A binder for this site on the heme-binding protein from Entelegynae spiders had to cover exposed aromatic and aliphatic side chains while accommodating the charged groups and loop backbone around them. The structures and outcomes described here were all computed, and experiments might show different effects on binding.

Target sequence: MKLLIAVVALFVVGEACERHGAKCPDYIVVQSKEGYEVREYPSIVWVSVSGNGKSKSDVSRKLIKQLYSYLGGANDKGLALDMMVPVRTKKVVNEGYNTYTMAVALKPEDSEHPPTPDNALLSVNREPPTTYIVRSFDGYARQDSIWDEHATALKTVLPPSEAANTSFYYMSVYDSPWRETDRLNEVWMEKA

Starting sequence of the 64-residue minibinder: MTKQEIAALDDIAKAFSRYKEPGWDDAAEDEFREILIDHGYDEDNVDDALDELKPDIEDFFDSF

In silico complex, binder last:
Amino acid sequence: MKLLIAVVALFVVGEACERHGAKCPDYIVVQSKEGYEVREYPSIVWVSVSGNGKSKSDVSRKLIKQLYSYLGGANDKGLALDMMVPVRTKKVVNEGYNTYTMAVALKPEDSEHPPTPDNALLSVNREPPTTYIVRSFDGYARQDSIWDEHATALKTVLPPSEAANTSFYYMSVYDSPWRETDRLNEVWMEKA
Amino acid sequence: MTKQEIAALDDIAKAFSRYKEPGWDDAAEDEFREILIDHGYDEDNVDDALDELKPDIEDFFDSF
């Protein structure tokens, strides 16, 4: 029964991603290298909202509160939804400001018919299966300079054969601010 | 911060996704008080504890 080794891939895909009691999107590790990991994510429904600022801290409070409001029932079904981690923020650098798009994933059971946000500024989009190159780091990361440093470190360790889209990157935050140890932060770049 | 305080704050953070208007209002404050009581605070000290944790609770949204 050599084809029951394909069942090995089933148990790997079936492992529920979780951090400190919060669910996260499942993924398959394609490669694990010093300094980064290549991950395949399935199709995910993201609820997102954008803002412009000179730094992440200029916008993050307003963006996250709008997402929490949606999860708390500010949607066409009046449903309270469990929050997944990470809170993923896309950073696009522009002339004189940055555009930040903060997003949370919906659980699979909420993704078949996602509730429509009451707030027209929010978008609900199904992301197709996507491969990301991910660098993890610990501690607190409140300043863009910390995130930019890790994004640069990720780019520096990639071999020439491993192309990433470097025109933007994602900042993924997994933990509450009062969790002082065992913290996870991630920089994500799309594989080109 | 103590383990008790962290555990209580984690439950308070979860409560933010149960309201259309996340933040600190009378209904939220009542729920935060109940959460603290569930974590071992009694009525004699729960209001003092809530006052001490308020900056952490209000700053939660700056952590993202």
């Amino acid at each position: 029964m050599k084809l029951l080794i394909a069942v090995v891939a089933l148990f790997v895909v079936g492992e529920a991603c979780e951090r400190h009691g919060a669910k996260c999107p499942d993924y398959i590790v394609v490669q694990s290298k010093e300094g980064y990991e290549v991950r395949e994510y399935p199709s995910i429904v993201w609820v997102s909202v954008s803002g412009n600022g000179k730094s992440k801290s200029d916008v993050s409070r307003k963006l996250i509160k709008q997402l929490y409001s949606y999860l708390g029932g500010a949607n066409d079904k009046g449903l309270a939804l469990d929050m997944m981690v990470p809170v993923r923020t896309k950073k696009v650098v522009n002339e004189g400001y940055n555009t930040y798009t903060m997003a949370v994933a919906l659980k699979p059971e909420d993704s078949e018919h996602p509730p429509t946000p009451d707030n027209a500024l929010l978008s609900v989009n199904r992301e197709p299966p996507t491969t990301y190159i991910v660098r993890s780091f610990d501690g607190y990361a409140r300043q863009d300079s910390i995130w930019d440093e890790h994004a640069t470190a990720l780019k520096t360790v990639l071999p020439p054969s491993e192309a990433a889209n470097t025109s933007f990157y994602y900042m993924s935050v997994y933990d509450s601010p009062w969790r002082e140890t065992d913290r996870l932060n991630e920089v994500w770049m799309e594989k080109a | 911060m103590t383990k008790q305080e962290i555990a209580a704050l984690d439950d308070i953070a979860k409560a933010f996704s149960r309201y259309k208007e996340p933040g600190w209002d009378d209904a939220a404050e009542d729920e935060f008080r109940e959460i603290l009581i569930d974590h071992g605070y009694d009525e004699d000290n729960v209001d003092d504890a809530l006052d001490e944790l308020k900056p952490d609770i209000e700053d939660f949204f700056d952590s993202f």

In the starting model, the binder's first helix lay across target W178 and Y68, and the following loop reached target S69, G73 and A74. Binder F60, F61 and F64, in and just beyond the third helix, covered a surface that included target I64, Y68, V87 and P177. Substitutions always refer to the binder, and each trial was compared with the parent sequence, the best design up to that point.

Carrying L9F, Y19W, E58Y and F64L, the binder in trial 1 was predicted to be weaker than the parent sequence. Its F9 still met target W178, and its L64 kept the contacts of the phenylalanine, but Y58 only rested against target R61, without the earlier backbone hydrogen bond. W19 remained peripheral. The pose shifted, taking binder M1 and A13 off target W178, and no single substitution could be held responsible.

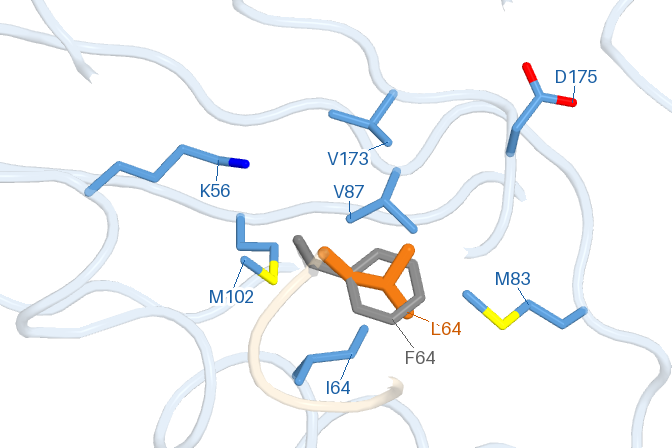
F64L beside target K56, I64 and V87, with the old side chain in gray, the new one in orange and target residues in blue. In every panel, a dashed line is a polar contact in that particular model; a bond that most other predictions lack is treated as absent in the text.

With the parent sequence as the baseline, L9I, F16W, K20V and F64D in trial 2 lowered predicted affinity sharply. No reliable bound arrangement emerged. Placing a carboxylate where a phenyl ring had met target I64 and V87 was plausibly costly, although the changes facing target W178, Y68 and the G73 loop could also have contributed.

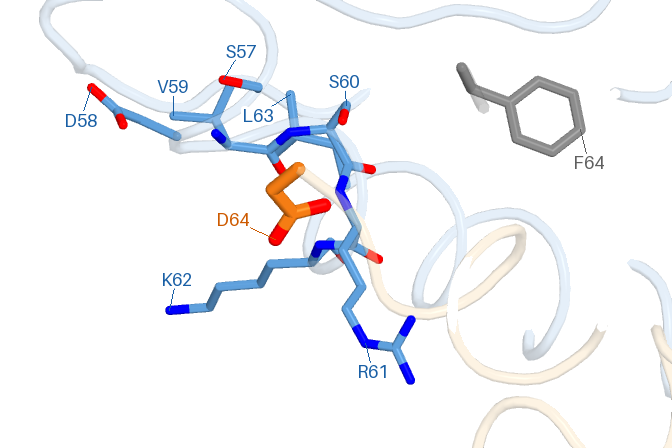
F64D near target S57, S60 and R61, with the variant laid onto the earlier design's pose.

Trial 3 assessed K20R, and the binder outperformed the parent sequence in the prediction. The arginine kept the lysine's backbone hydrogen bond to target S69 and its contact with G73 and A74. It added hydrogen bonds to the target backbone at G72 and G73 and a salt bridge with target D118. A guanidinium group can donate hydrogen bonds in several directions, which may have suited this loop. K20R was carried forward.

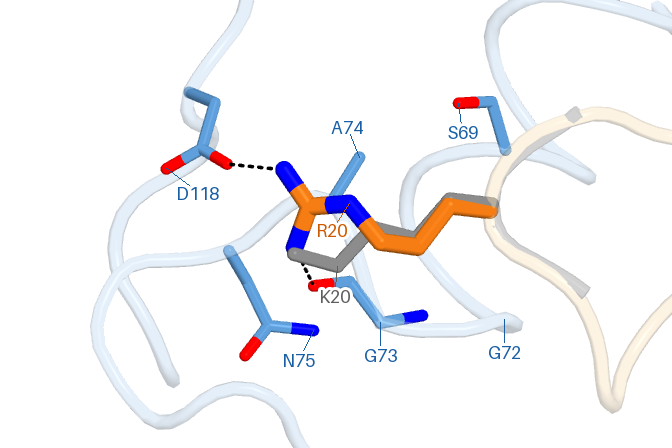
K20R with target S69, G72, G73, A74 and D118.

For the R18K and Y19M variant in trial 4, the modelled interface bound better. Both binder positions only grazed the target before and after, near G72, with the new lysine also brushing target D82. These contacts did not explain the gain, and both substitutions entered the parent sequence.

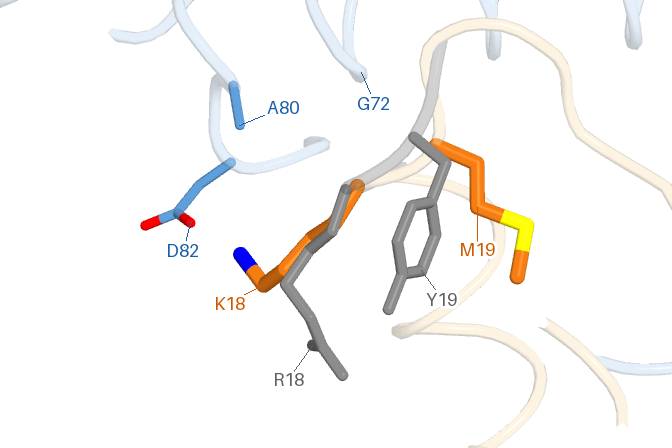
Y19M and R18K near target G72, A80 and D82.

Were the binder to take on S17T, as in trial 5, the expected result would be a large loss of binding. Threonine kept the serine's contact with target Y68 and its backbone hydrogen bond with G72, and also reached target M83. Nothing in these contacts accounted for the loss, and serine was retained.

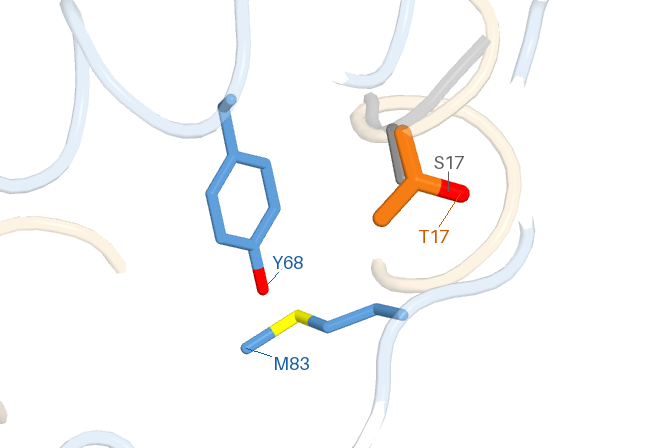
S17T beside target Y68 and M83.

Carrying M19R, the binder in trial 6 was probably far weaker than the parent sequence. The arginine skimmed target S69 and G72 but no longer approached Y68, while binder E58 gained a salt bridge with target R61. The added positive charge may have been unwelcome, but such small contact changes left the size of the effect unexplained.

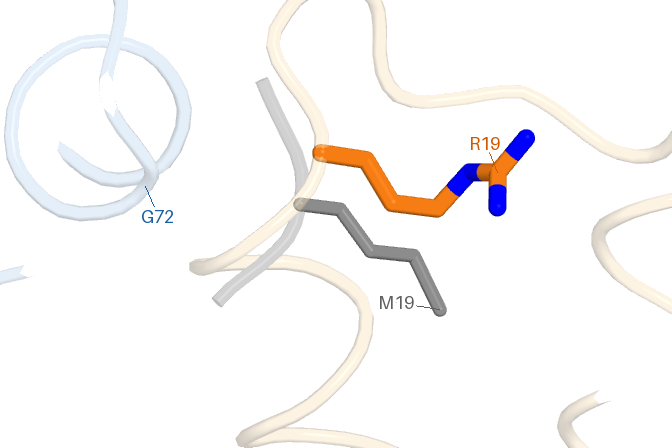
M19R near target G72.

Relative to the parent sequence, M19S and F64V in trial 7 greatly reduced computed affinity, and the binder could not be placed with confidence. Its F64 had been in contact with target I64, Y68 and V87, a surface that valine would probably be too short to span. The effect of also shortening binder residue 19 could not be separated.

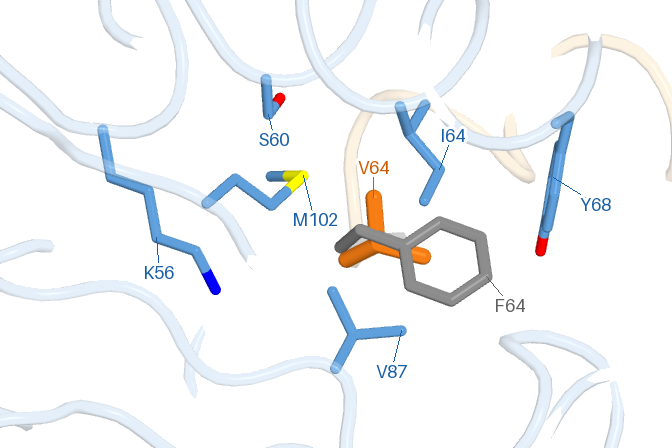
F64V among target K56, I64, Y68 and V87.

Trial 8 assessed S17T with D25S, and the binder was predicted to underperform the parent sequence. Threonine again added contact with target M83, while binder residue 25 had no persistent target contact in either form. At target W178, the hydrogen bond from binder D10 disappeared and a backbone hydrogen bond from binder D56 formed. The cause of the loss was unclear.

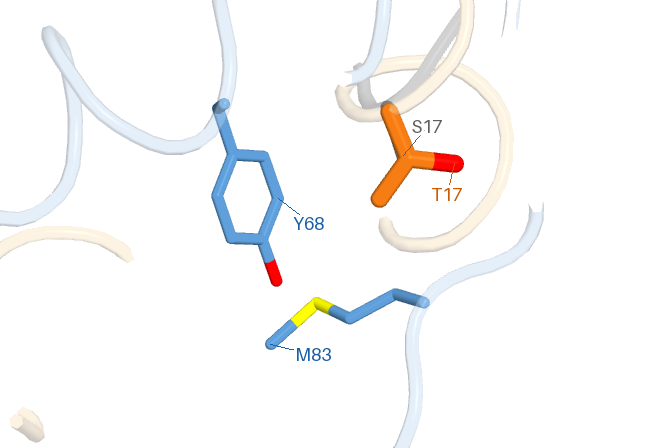
S17T next to target Y68 and M83.

For the variant with S17T, E21N, E52D and D56Y in trial 9, the interface was computed to bind better, and all four were carried forward. Threonine made the same contacts as in trials 5 and 8, so reaching target M83 was not a sufficient explanation. Binder residues 21 and 52 stayed without lasting target contacts, and residue 56 only brushed target W178 before and after. Removing two negative charges from an acidic binder might have helped, but no substitution could be credited individually.

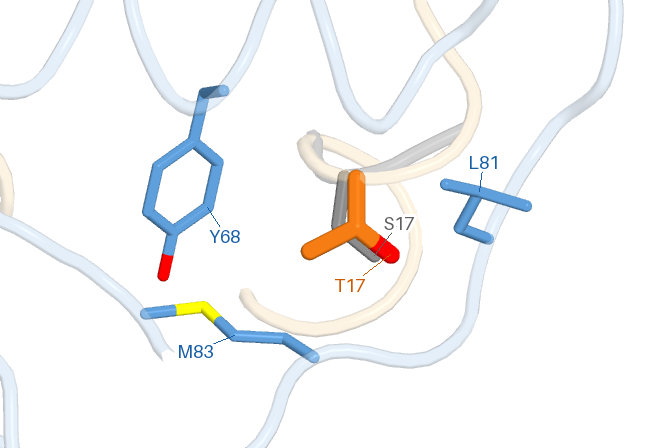
S17T with target Y68, L81 and M83.

Were the binder to adopt M19Q, E58D, D59R and F64A, as in trial 10, a large loss of binding would be expected. The model gave no dependable complex. Binder D59 had formed a salt bridge with target R142, so arginine there would set like charges together, and alanine at position 64 would leave target I64 and V87 largely uncovered. Either could have mattered, as could the other two changes.

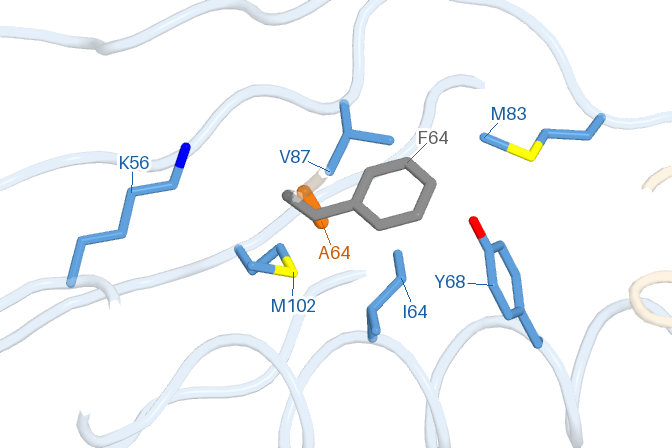
F64A with target K56, I64, Y68 and V87.

Carrying D10N, A13D, Y56K and F64V, the binder in trial 11 was predicted to be much weaker than the parent sequence, and its position on the target was unresolved. Three of the changes bordered target W178, which had been hydrogen bonded to binder D10 and in close contact with A13. A carboxylate against that indole ring, together with a smaller residue 64, may have weakened both ends of the hydrophobic contact.

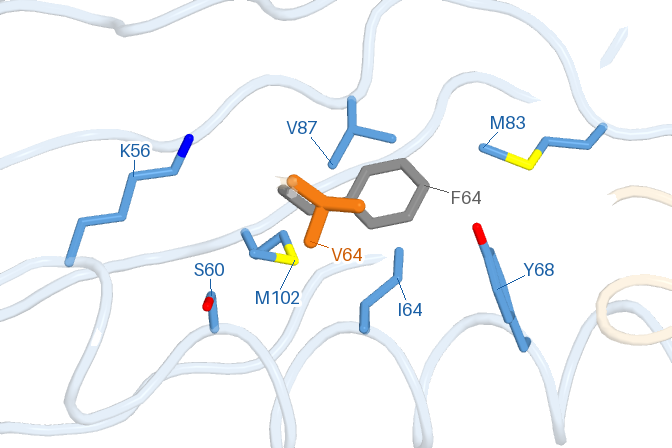
F64V near target I64, Y68, M83 and V87.

Against the parent sequence, E58R, F60K, F61Y and D62E in trial 12 lowered modelled affinity steeply and left no trustworthy pose. Binder F60 had contacted target Y68, P177 and W178, rings that offer little to a lysine's charge. E58R also brought a positive charge toward target R61. The tyrosine and glutamate were milder changes, but their effects were not isolated.

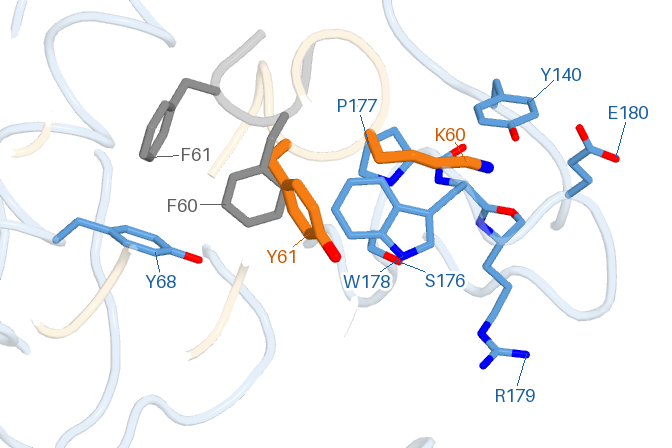
F61Y and F60K near target Y68, P177 and W178, with the variant laid onto the earlier design's pose.

Trial 13 assessed F64W, and the binder fell far short of the parent sequence in the prediction. The indole kept target K56, I64 and V87, left Y68, and extended to M83, V173, D175, S176 and P177. Elsewhere, binder I12 and Y56 engaged target W178 in place of D10 and A13, and the salt bridge from binder D59 to target R142 was lost. The larger ring apparently gained its contacts by disturbing the rest of the interface.

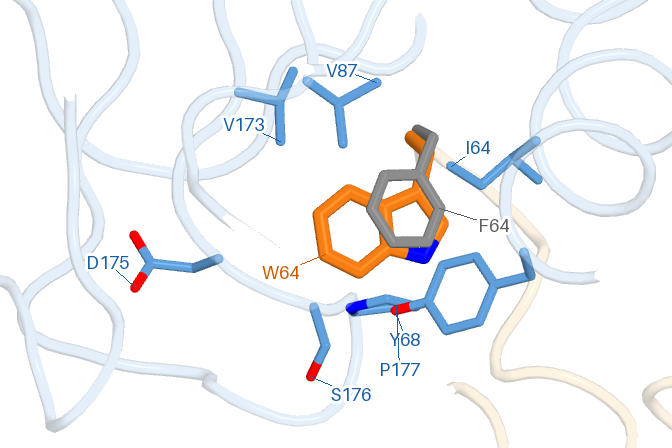
F64W among target I64, Y68, V87, V173 and P177.

For the K18A variant in trial 14, the interface was predicted to bind worse. Lysine and alanine both made only glancing contact with target G72 and A80. The lysine may have contributed through its charge, although the contacts offered no direct explanation.

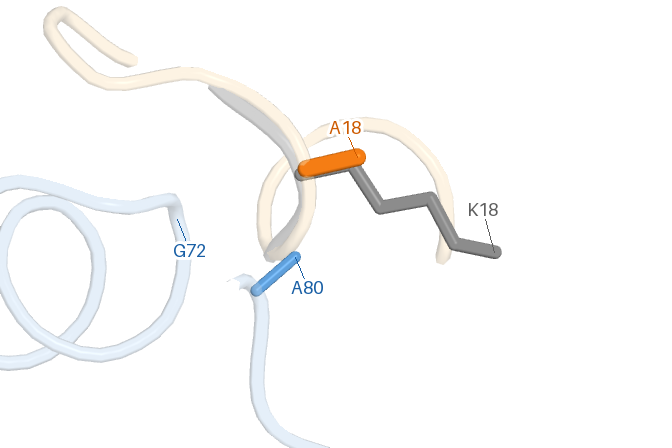
K18A near target G72 and A80.

Were the binder to take on R20K, as in trial 15, essentially no change in binding would be expected. Lysine kept the backbone hydrogen bond to target S69 and contact with G73, but lost the hydrogen bond to G73, the contact with A74 and the D118 salt bridge. The advantage of arginine in trial 3 therefore seemed to depend on the surrounding sequence. The parent sequence kept R20.

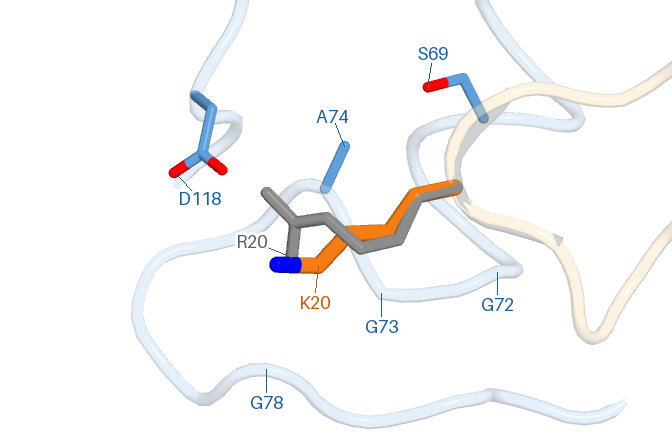
R20K with target S69, G73, A74 and D118.

Carrying L9I, the binder in trial 16 was probably far weaker than the parent sequence, with no well-defined bound position. Its L9 had lain against target W178. Isoleucine is the same size but branches nearer the backbone, which may have spoiled the fit to the indole or the packing of the first helix. This substitution might also have been enough to cause the loss in trial 2.

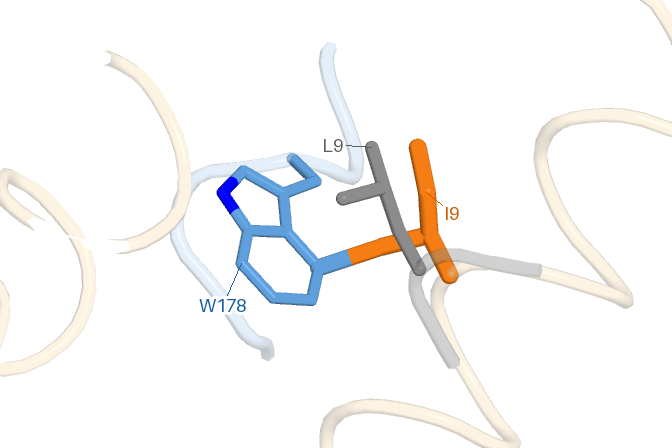
L9I beside target W178.

With the parent sequence as the baseline, K18R and F61K in trial 17 severely lowered predicted affinity, and no convincing complex was obtained. Binder F61 had lain against target R61, I64, K65 and Y68, so lysine would replace an aromatic contact with a positive charge beside two basic residues. That was the likelier cause, since K18R restored a peripheral starting residue, but the two were not separated.

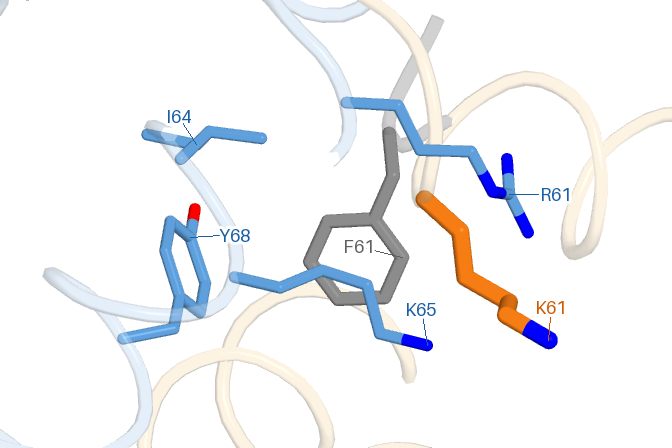
F61K near target R61, I64, K65 and Y68, with the variant laid onto the earlier design's pose.

Trial 18 assessed R20Q with F64M, and the binder was computed to underperform the parent sequence by a wide margin. Glutamine kept the same reduced contacts as lysine had in trial 15, but without a charge. Methionine retained target K56, I64 and V87 and exchanged Y68 for V173. Loss of the charge, the ring or both may have been responsible.

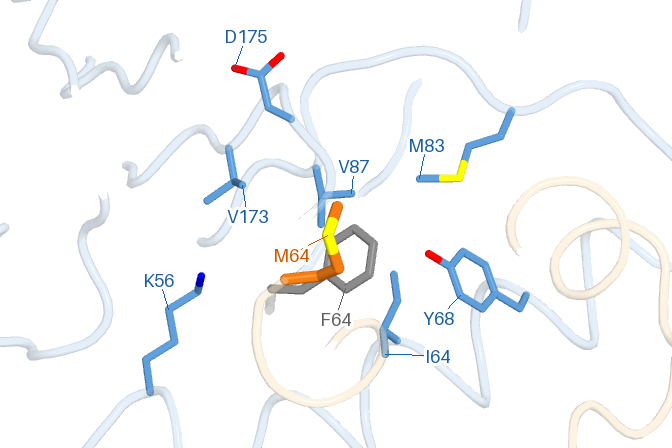
F64M among target K56, I64, Y68, V87 and V173.

The best design overall came from trial 9 and carried S17T, R18K, Y19M, K20R, E21N, E52D and D56Y. It was predicted to bind far better than the starting design, with a confidently modelled interface.

Final sequence: MTKQEIAALDDIAKAFTKMRNPGWDDAAEDEFREILIDHGYDEDNVDDALDDLKPYIEDFFDSF

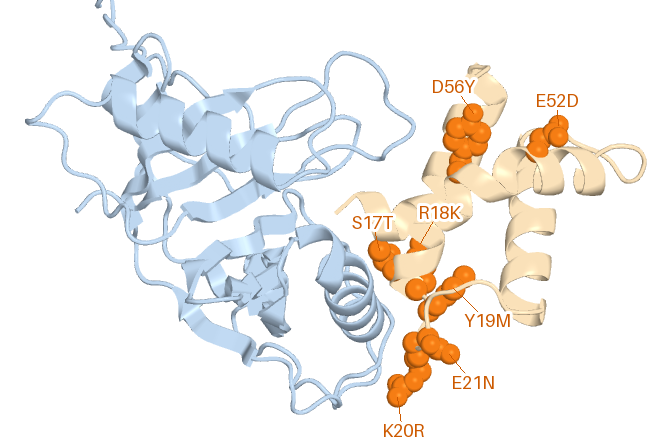
The final complex, with the target in pale blue, the binder in pale orange and side chains that differ from the start as orange spheres.

The predictions favored a binder that kept its hydrophobic contacts and was refined around their edges. Target W178 was best served by leucine at binder position 9, alongside D10 and a small A13. Phenylalanines at 16, 60, 61 and 64 covered target Y68 and the neighboring I64, V87 and P177. Every variant that replaced F64 fared worse, though only tryptophan was tested alone. At the polar rim, the models favored arginine or lysine at binder position 20 against the target's G73 loop, lysine over alanine at 18, and methionine over arginine at 19, while acidic residues at 58, 59 and 62 faced target R61 and R142. Threonine at 17 was favored only together with its companion substitutions. The predictions argued against isoleucine at 9, charges within the hydrophobic contact and positive residues facing the target's arginines, and added contacts alone did not reliably signal a better design.